# Editing a nanobody against a bacterial acyl carrier protein

The target was a bacterial acyl carrier protein.

Target sequence: MAEQTVDTVRQVVADTFGIDLDDVTMETSPETVEAWESMSHLNLVMSLESRFGVSFDPDDIPELVTVDAIVAKIDSLGS

Starting nanobody, numbered sequentially along the chain: EVQLVESGGGLVQAGGSLGLSCSASGLTFIIILMGWYRQAPGKQREFVARITIDGSIKYADTVKGRFTISRDNAKNTVYLQMNSLKPEDTAVYYCSSIDAPLSVYWGQGTLVTVSS

The predicted pose of the binder on its target:
């Protein structure tokens, strides 16, 4: 379950920013991905919401900048 | 300083309609996301509807087909037209916005009461 969530999050990140899945790691962030900016961040958030059937709180949206942060938030909404 | 001001809340009979608006002022940066959230007494705040500056829209399943969100980018204003209202829609409705640097702003809320 958690492993599927991680894999799905990594795929959405890769697809959103047009980078290789293998390059999406625990170090991946807006600091390491040139295409990751404010509008593409919103696109990422919307894609995650669609894929997981969740809605993120606005206060959380700016913090969803790593695979771990995204997975943790998705897991908290699924409980 | 950034301020969001909601208006349009009130008391309405079930089956009725109500329009909310929210205007942003004091902006340094453009607003890229505006949305509506609601909180009923004793419940957690829940998502209602959201619209991006480029026009992408999302609705909560509980309001699809009944509520319509829109925005006027020049006025930094978001609207929520609520039709076919139900007692379950009773809540304080909050406006939220996110600017280009991803700062988050909230309004003070406007009460909507739907009586049966």
């Amino acid at each position: 379950m958690a492993e599927q969530t991680v894999d799905t999050v990594r795929q959405v990140v890769a697809d959103t920013f047009g980078i290789d899945l293998d390059d999406v790691t625990m170090e991946t962030s807006p600091e390491t991905v040139e295409a990751w900016e404010s509008m593409s961040h919103l696109n990422l958030v919307m894609s995650l919401e669609s894929r997981f059937g969740v809605s993120f709180d606005p206060d959380d949206i700016p913090e969803l900048v790593t695979v771990d942060a995204i997975v943790a938030k998705i897991d908290s909404l699924g409980s | 300083e950034v301020q969001l001001v909601e208006s349009g809340g009130g008391l309405v009979q079930a089956g009725g309609s109500l329009g909310l608006s929210c205007s942003a002022s004091g902006l340094t940066f453009i607003i890229i996301l505006m949305g509506w959230y609601r909180q009923a007494p004793g419940k957690q705040r829940e998502f209602v509807a959201r619209i991006t500056i480029d026009g992408s829209i999302k609705y909560a399943d509980t309001v699809k087909g009944r509520f319509t969100i829109s925005r006027d980018n020049a006025k930094n204003t978001v609207y929520l037209q609520m039709n076919s209202l139900k007692p379950e829609d009773t809540a304080v409705y909050y406006c939220s916005s996110i600017d280009a640097p991803l700062s988050v702003y909230w309004g003070q809320g406007t009460l909507v009461t739907v009586s049966s």

All structures and binding outcomes here were computed, and none was measured.

## T52V and S56I

The first design paired T52V with S56I in CDR2 and gave a predicted gain, becoming the baseline. Both positions lay against the target's M46 before and after. Replacing two hydroxyl-bearing residues with hydrocarbon side chains probably suited that greasy methionine, though their contributions could not be separated.

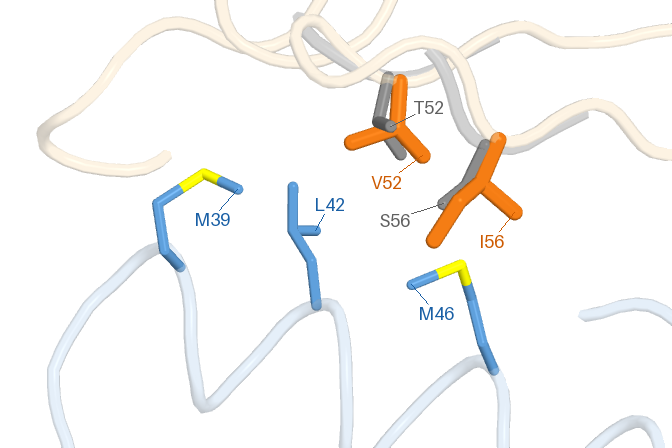
T52V and S56I beside the target's M39, L42 and M46, with old side chains in gray, new ones in orange and target residues in blue. The close-ups each come from a single predicted structure, whose polar contacts are dashed; the text follows the consensus of the predictions, so the two can differ.

## R50S and L102S

R50S in CDR2 and L102S in CDR3 brought a large predicted loss. R50 had formed a salt bridge with the target's E49, while L102 had rested on its S38, H41 and P62. No reliable pose emerged, but serine was plausibly too short for either role.

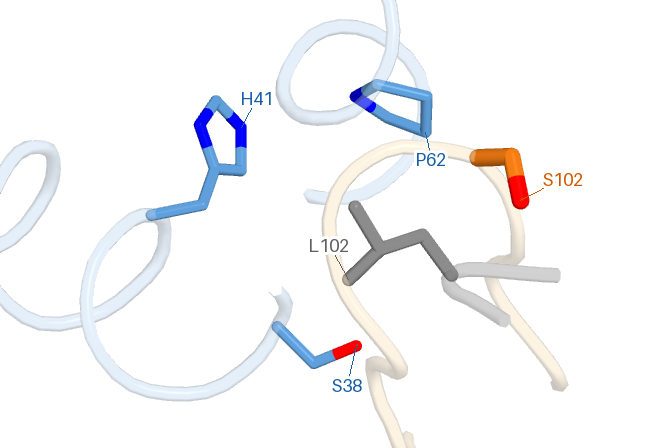
L102S near the target's S38, H41 and P62.

## T28L and R50Y

With T28L and R50Y, predicted binding improved, and both were carried forward. Y50 traded arginine's salt bridge for a hydrogen bond to the target's E49 and added packing against its E49 and M46. A ring tipped with a hydroxyl can serve both an acidic and a nonpolar neighbour. Position 28 in CDR1 had no consistent contact either way, making tyrosine the likelier contributor.

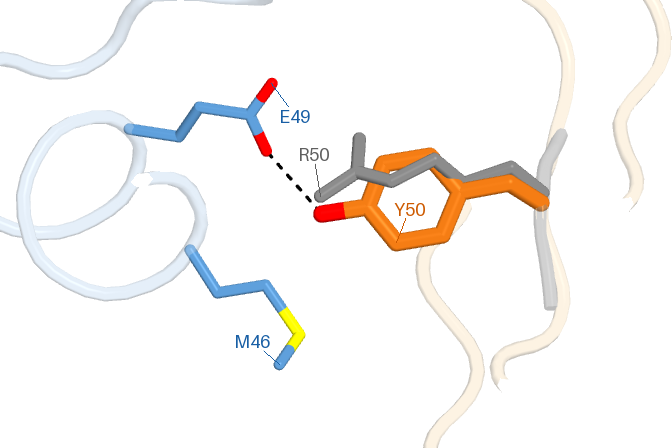
R50Y beside the target's M46 and E49.

## Y50F, A100G and V104I

Combining Y50F with the CDR3 edits A100G and V104I produced a steep predicted loss. Phenylalanine lacked the hydroxyl that had bonded to the target's E49. Glycine may have loosened the backbone that bonded to the target's S38, and isoleucine added bulk where V104 had met its P58 and P62. Without a dependable pose, these remained possibilities.

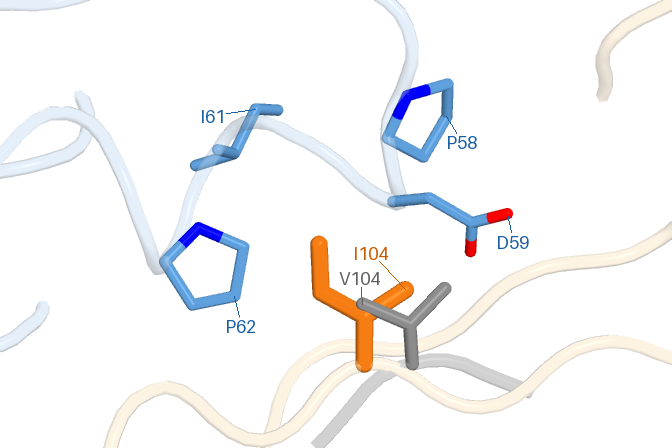
V104I with the target's P58, D59, I61 and P62.

## I56L, K58M and A100T

A large predicted loss followed I56L, K58M and A100T. In CDR2, K58 had packed against and salt-bridged the target's E49, also hydrogen-bonding to its S55 and the backbone of its V54. Methionine, lacking the charged amine, kept none of this and was the leading suspect. L56 still met the target's M46, while T100 packed against its S38 in place of alanine's backbone hydrogen bond.

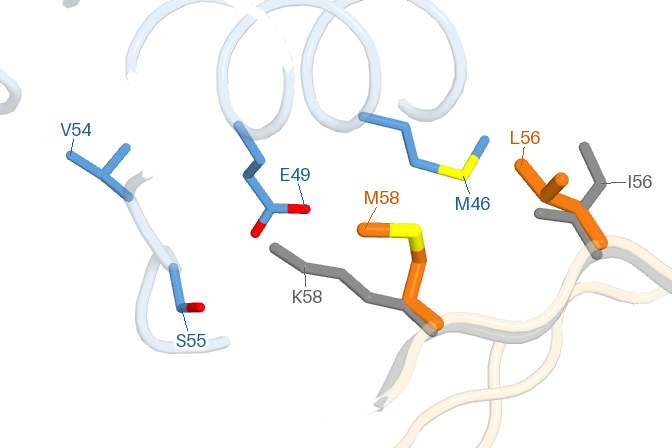
K58M and I56L near the target's M46, E49, V54 and S55.

## D54Y, I56K and L102E

D54Y, I56K and L102E together caused a severe predicted loss and left no trustworthy pose. In CDR2, D54 had only grazed the target's M39. The other two edits put charges where hydrocarbon had covered the target's M46 and its S38, H41 and P62 patch, and burying those charges may have been costly.

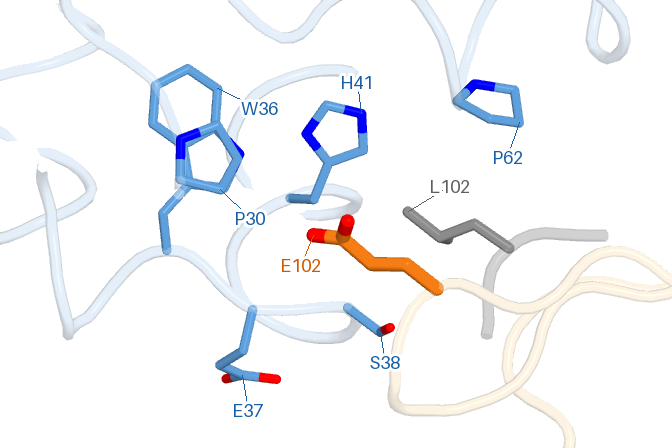
L102E among the target's W36, E37, S38, H41 and P62.

## I56Q, P101M and L102M

The design carrying I56Q, P101M and L102M made a predicted gain and became the baseline. Q56 still lay against the target's M46, and its amide added a hydrogen bond to the target's N43. M102 kept leucine's three partners, while position 101 in CDR3 remained without a stable contact.

Elsewhere, the binder's D54 settled against the target's M39, V52 eased off the target's M46, and A100 lost its backbone bond. The N43 bond was an attractive explanation, but no edit was isolated.

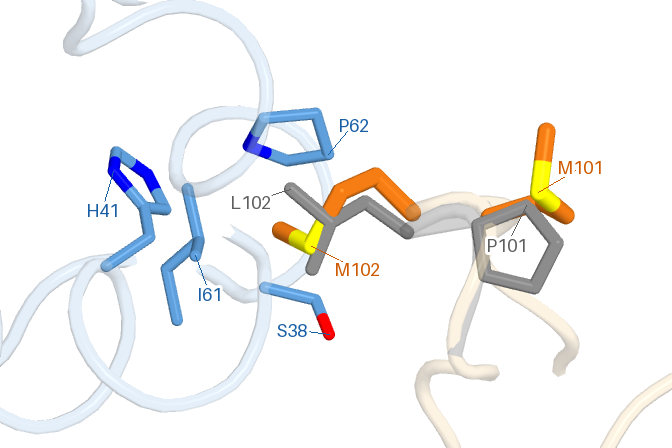
L102M and P101M near the target's S38, H41, I61 and P62.

## Q56F and S96K

Predicted binding fell sharply with Q56F and S96K, and the complex could not be placed with confidence. Phenylalanine could not reproduce glutamine's bond to the target's N43. In CDR3, the small S96 had sat against the target's P58, where a long, charged lysine may not have fitted.

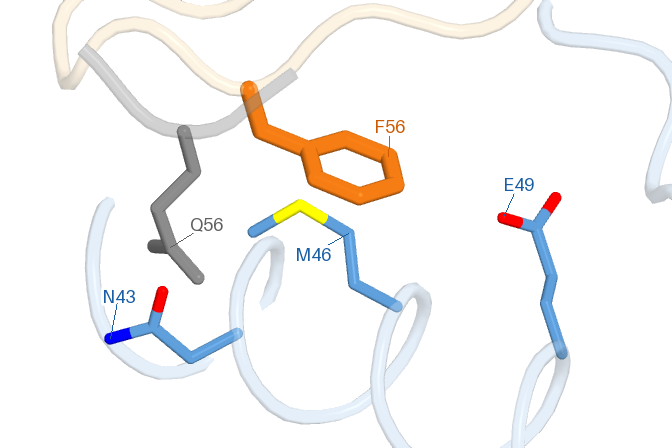
Q56F beside the target's N43, M46 and E49.

## L33N and Y50F

L33N with Y50F gave a large predicted loss. In CDR1, L33 had packed against the target's L42, which the polar asparagine only brushed. F50 retained the target's M46 but lost both packing and hydrogen bonding with its E49. The binder's S96 also left the target's P58, and a new contact from V52 to the target's M39 did not compensate.

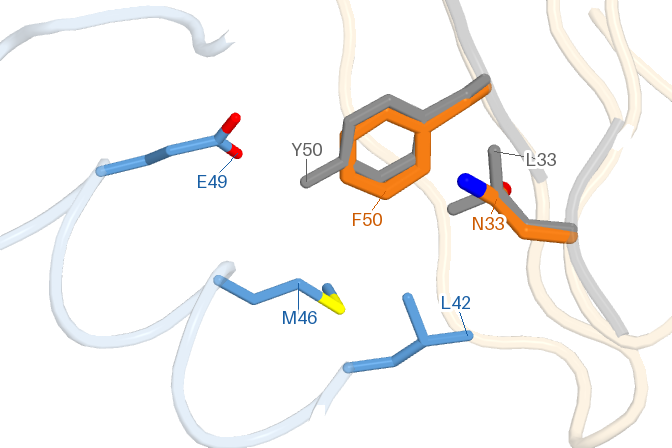
Y50F and L33N near the target's L42, M46 and E49.

## I53L and M102Q

The pair I53L and M102Q also led to a heavy predicted loss. In CDR2, leucine lost isoleucine's contact with the target's M39, although the binder's V52 picked that residue up. Q102 kept the target's P62 but let go of its S38 and H41. Side-chain shape may have mattered at 53, and nonpolar character at 102.

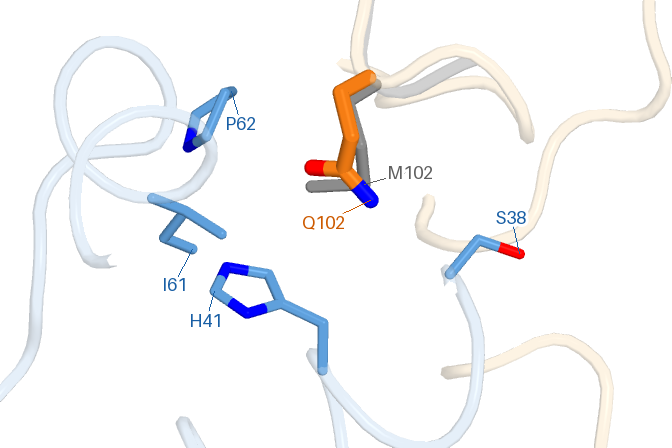
M102Q with the target's S38, H41, I61 and P62.

## M102L and V104S

M102L and V104S resulted in a predicted loss. Leucine preserved methionine's contacts, directing suspicion toward position 104. There, serine exchanged valine's packing on the target's P58, D59 and P62 for a hydrogen bond to D59, and the binder's framework R45 lost its salt bridge to that aspartate. An exposed hydrogen bond was probably a poor substitute.

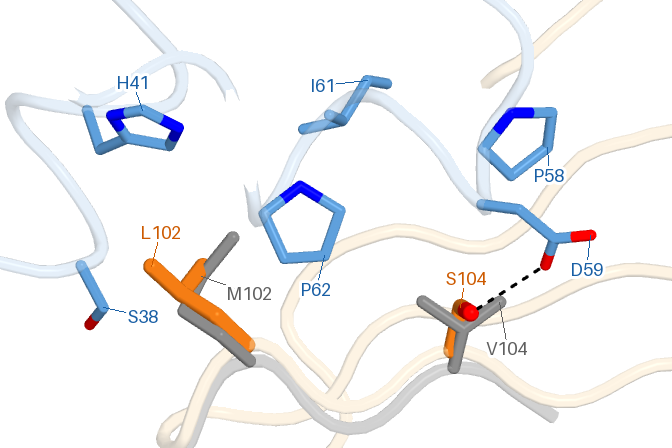
M102L and V104S near the target's H41, P58, D59 and P62.

## Y50R and I98L

For Y50R with I98L, the outcome was a predicted loss. Arginine restored the salt bridge to the target's E49 but gave up tyrosine's packing, consistent with the earlier preference for tyrosine. In CDR3, I98 had rested on the target's P58 and I61, whereas the differently branched leucine only skimmed its L42, I61 and P62.

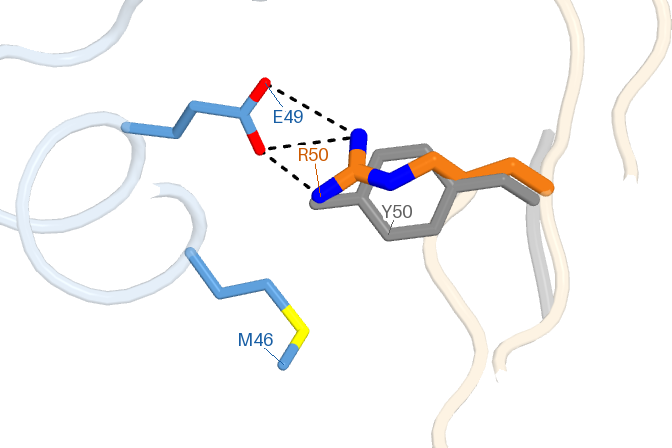
Y50R beside the target's M46 and E49.

## Y50N and V52T

Y50N and V52T sent predicted binding down steeply. The shorter asparagine lost the target's E49 and scarcely reached its M46. T52 packed against that methionine, where valine had made only glancing contact, while the binder's D54 left the target's M39. Losing tyrosine's reach seemed the likelier cause.

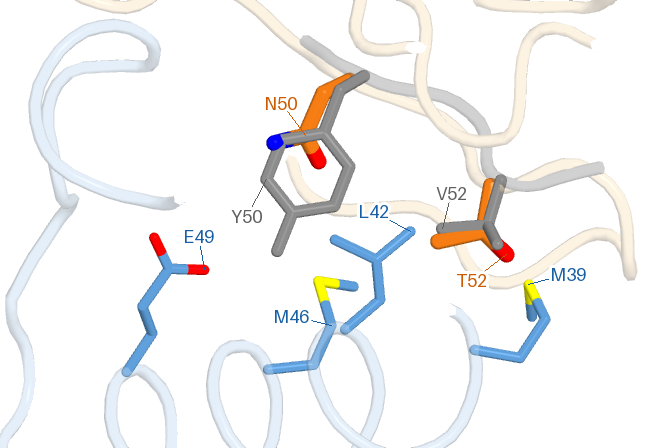
Y50N and V52T near the target's M39, L42, M46 and E49.

## I32F and L33T

Two CDR1 edits, I32F and L33T, incurred a large predicted loss. I32 had fitted against the target's S38, M39 and L42, with L33 also covering L42. A bulky ring could have crowded this helical surface and threonine could have left a gap, but no convincing pose was available to check.

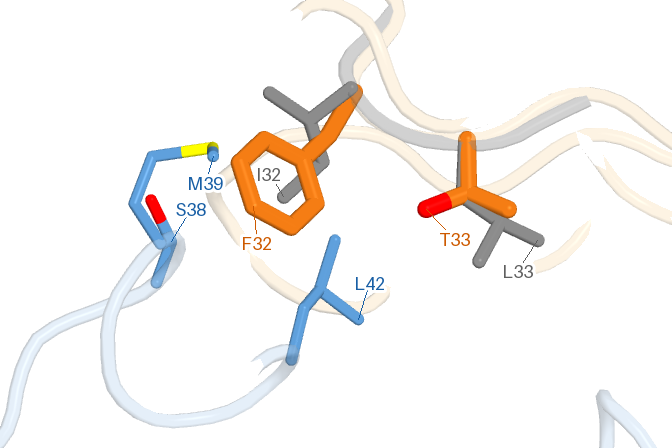
I32F and L33T, laid onto the earlier design's pose, beside the target's S38, M39 and L42.

## Y50F, I98M and M102L

A predicted loss came with Y50F, I98M and M102L. F50 again kept only the target's M46, M98 shifted from the target's P58 toward its P62 while retaining I61, and L102 missed the target's H41. The binder's K58 and S96 also lost packing on the target's E49 and P58, respectively. The nonpolar replacements apparently fitted less closely.

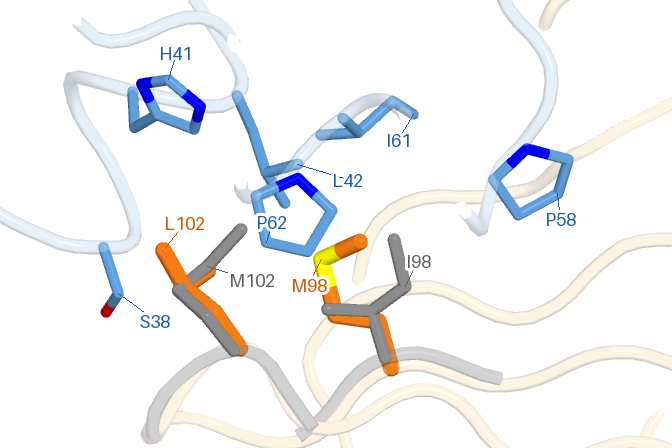
M102L and I98M near the target's H41, P58, I61 and P62.

## D54R and Q56I

D54R combined with Q56I showed a predicted loss. Arginine still touched the target's M39 and isoleucine its M46, but the hydrogen bond to its N43 disappeared. The binder's V52 packing and A100 backbone bond returned without rescuing the design. This supported glutamine at 56, although the charge reversal at 54 could also have contributed.

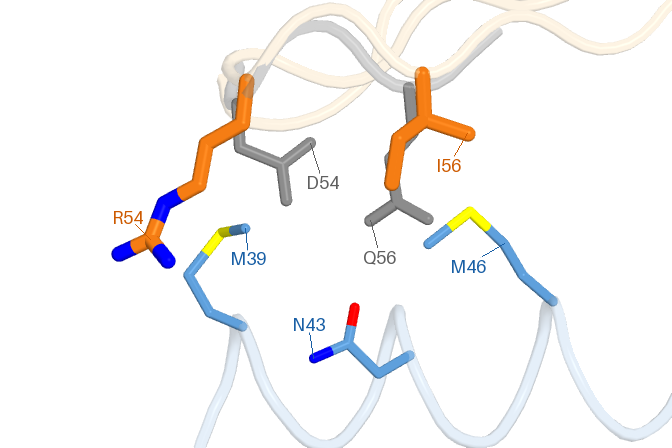
Q56I and D54R beside the target's M39, N43 and M46.

## D54G and S96D

D54G and S96D yielded a predicted loss. Glycine, having no side chain, gave up the contact with the target's M39. D96 still lay against the target's P58, but placed a negative charge near its acidic D57 and D59, which may have been unfavorable.

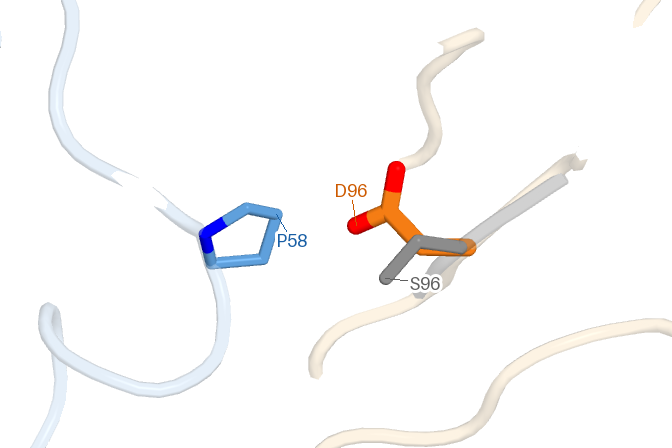
S96D beside the target's P58.

## What this target wants from a binder

The best design was the one made with I56Q, P101M and L102M. Relative to the start, it carried T28L, R50Y, T52V, S56Q, P101M and L102M, and showed a large predicted gain with a confidently modelled interface.

Final sequence: EVQLVESGGGLVQAGGSLGLSCSASGLLFIIILMGWYRQAPGKQREFVAYIVIDGQIKYADTVKGRFTISRDNAKNTVYLQMNSLKPEDTAVYYCSSIDAMMSVYWGQGTLVTVSS

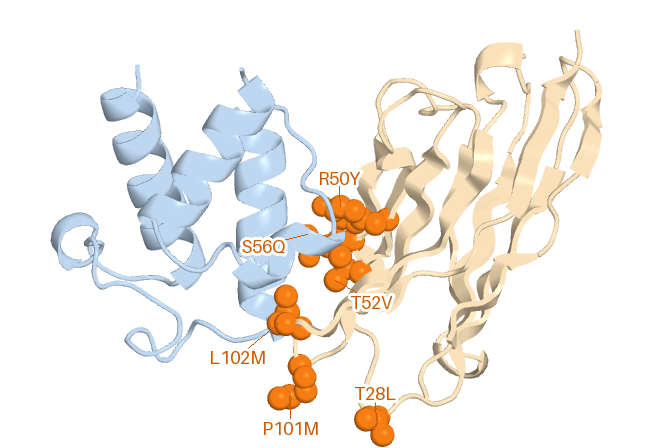
The final complex, with the target in pale blue, the binder in pale orange and side chains that differ from the start as orange spheres.

The predictions favored close nonpolar packing on the target's helices. The binder's I32, L33 and I53 covered the target's M39 and L42, while I98, V104 and methionine or leucine at 102 covered the surface around its P58, I61 and P62. A small, neutral S96 fitted beside the target's P58.

Polar groups were favored where they reached a specific partner: Y50 to the target's E49, Q56 to its N43, and K58 to its E49, V54 and S55. Both Y50 and Q56 also packed against the target's M46. The unedited framework contributed R45 against the target's D57 and D59, with Y37, F47 and W106 providing aromatic packing.

Since edits always came in groups, individual preferences remained inferences. The predictions argued against replacing Y50 or K58, adding charge at 96, or putting polar side chains at 33, 102 or 104. Even swapping isoleucine for leucine at 53 or 98 accompanied predicted losses, suggesting that shape mattered along with hydrophobicity.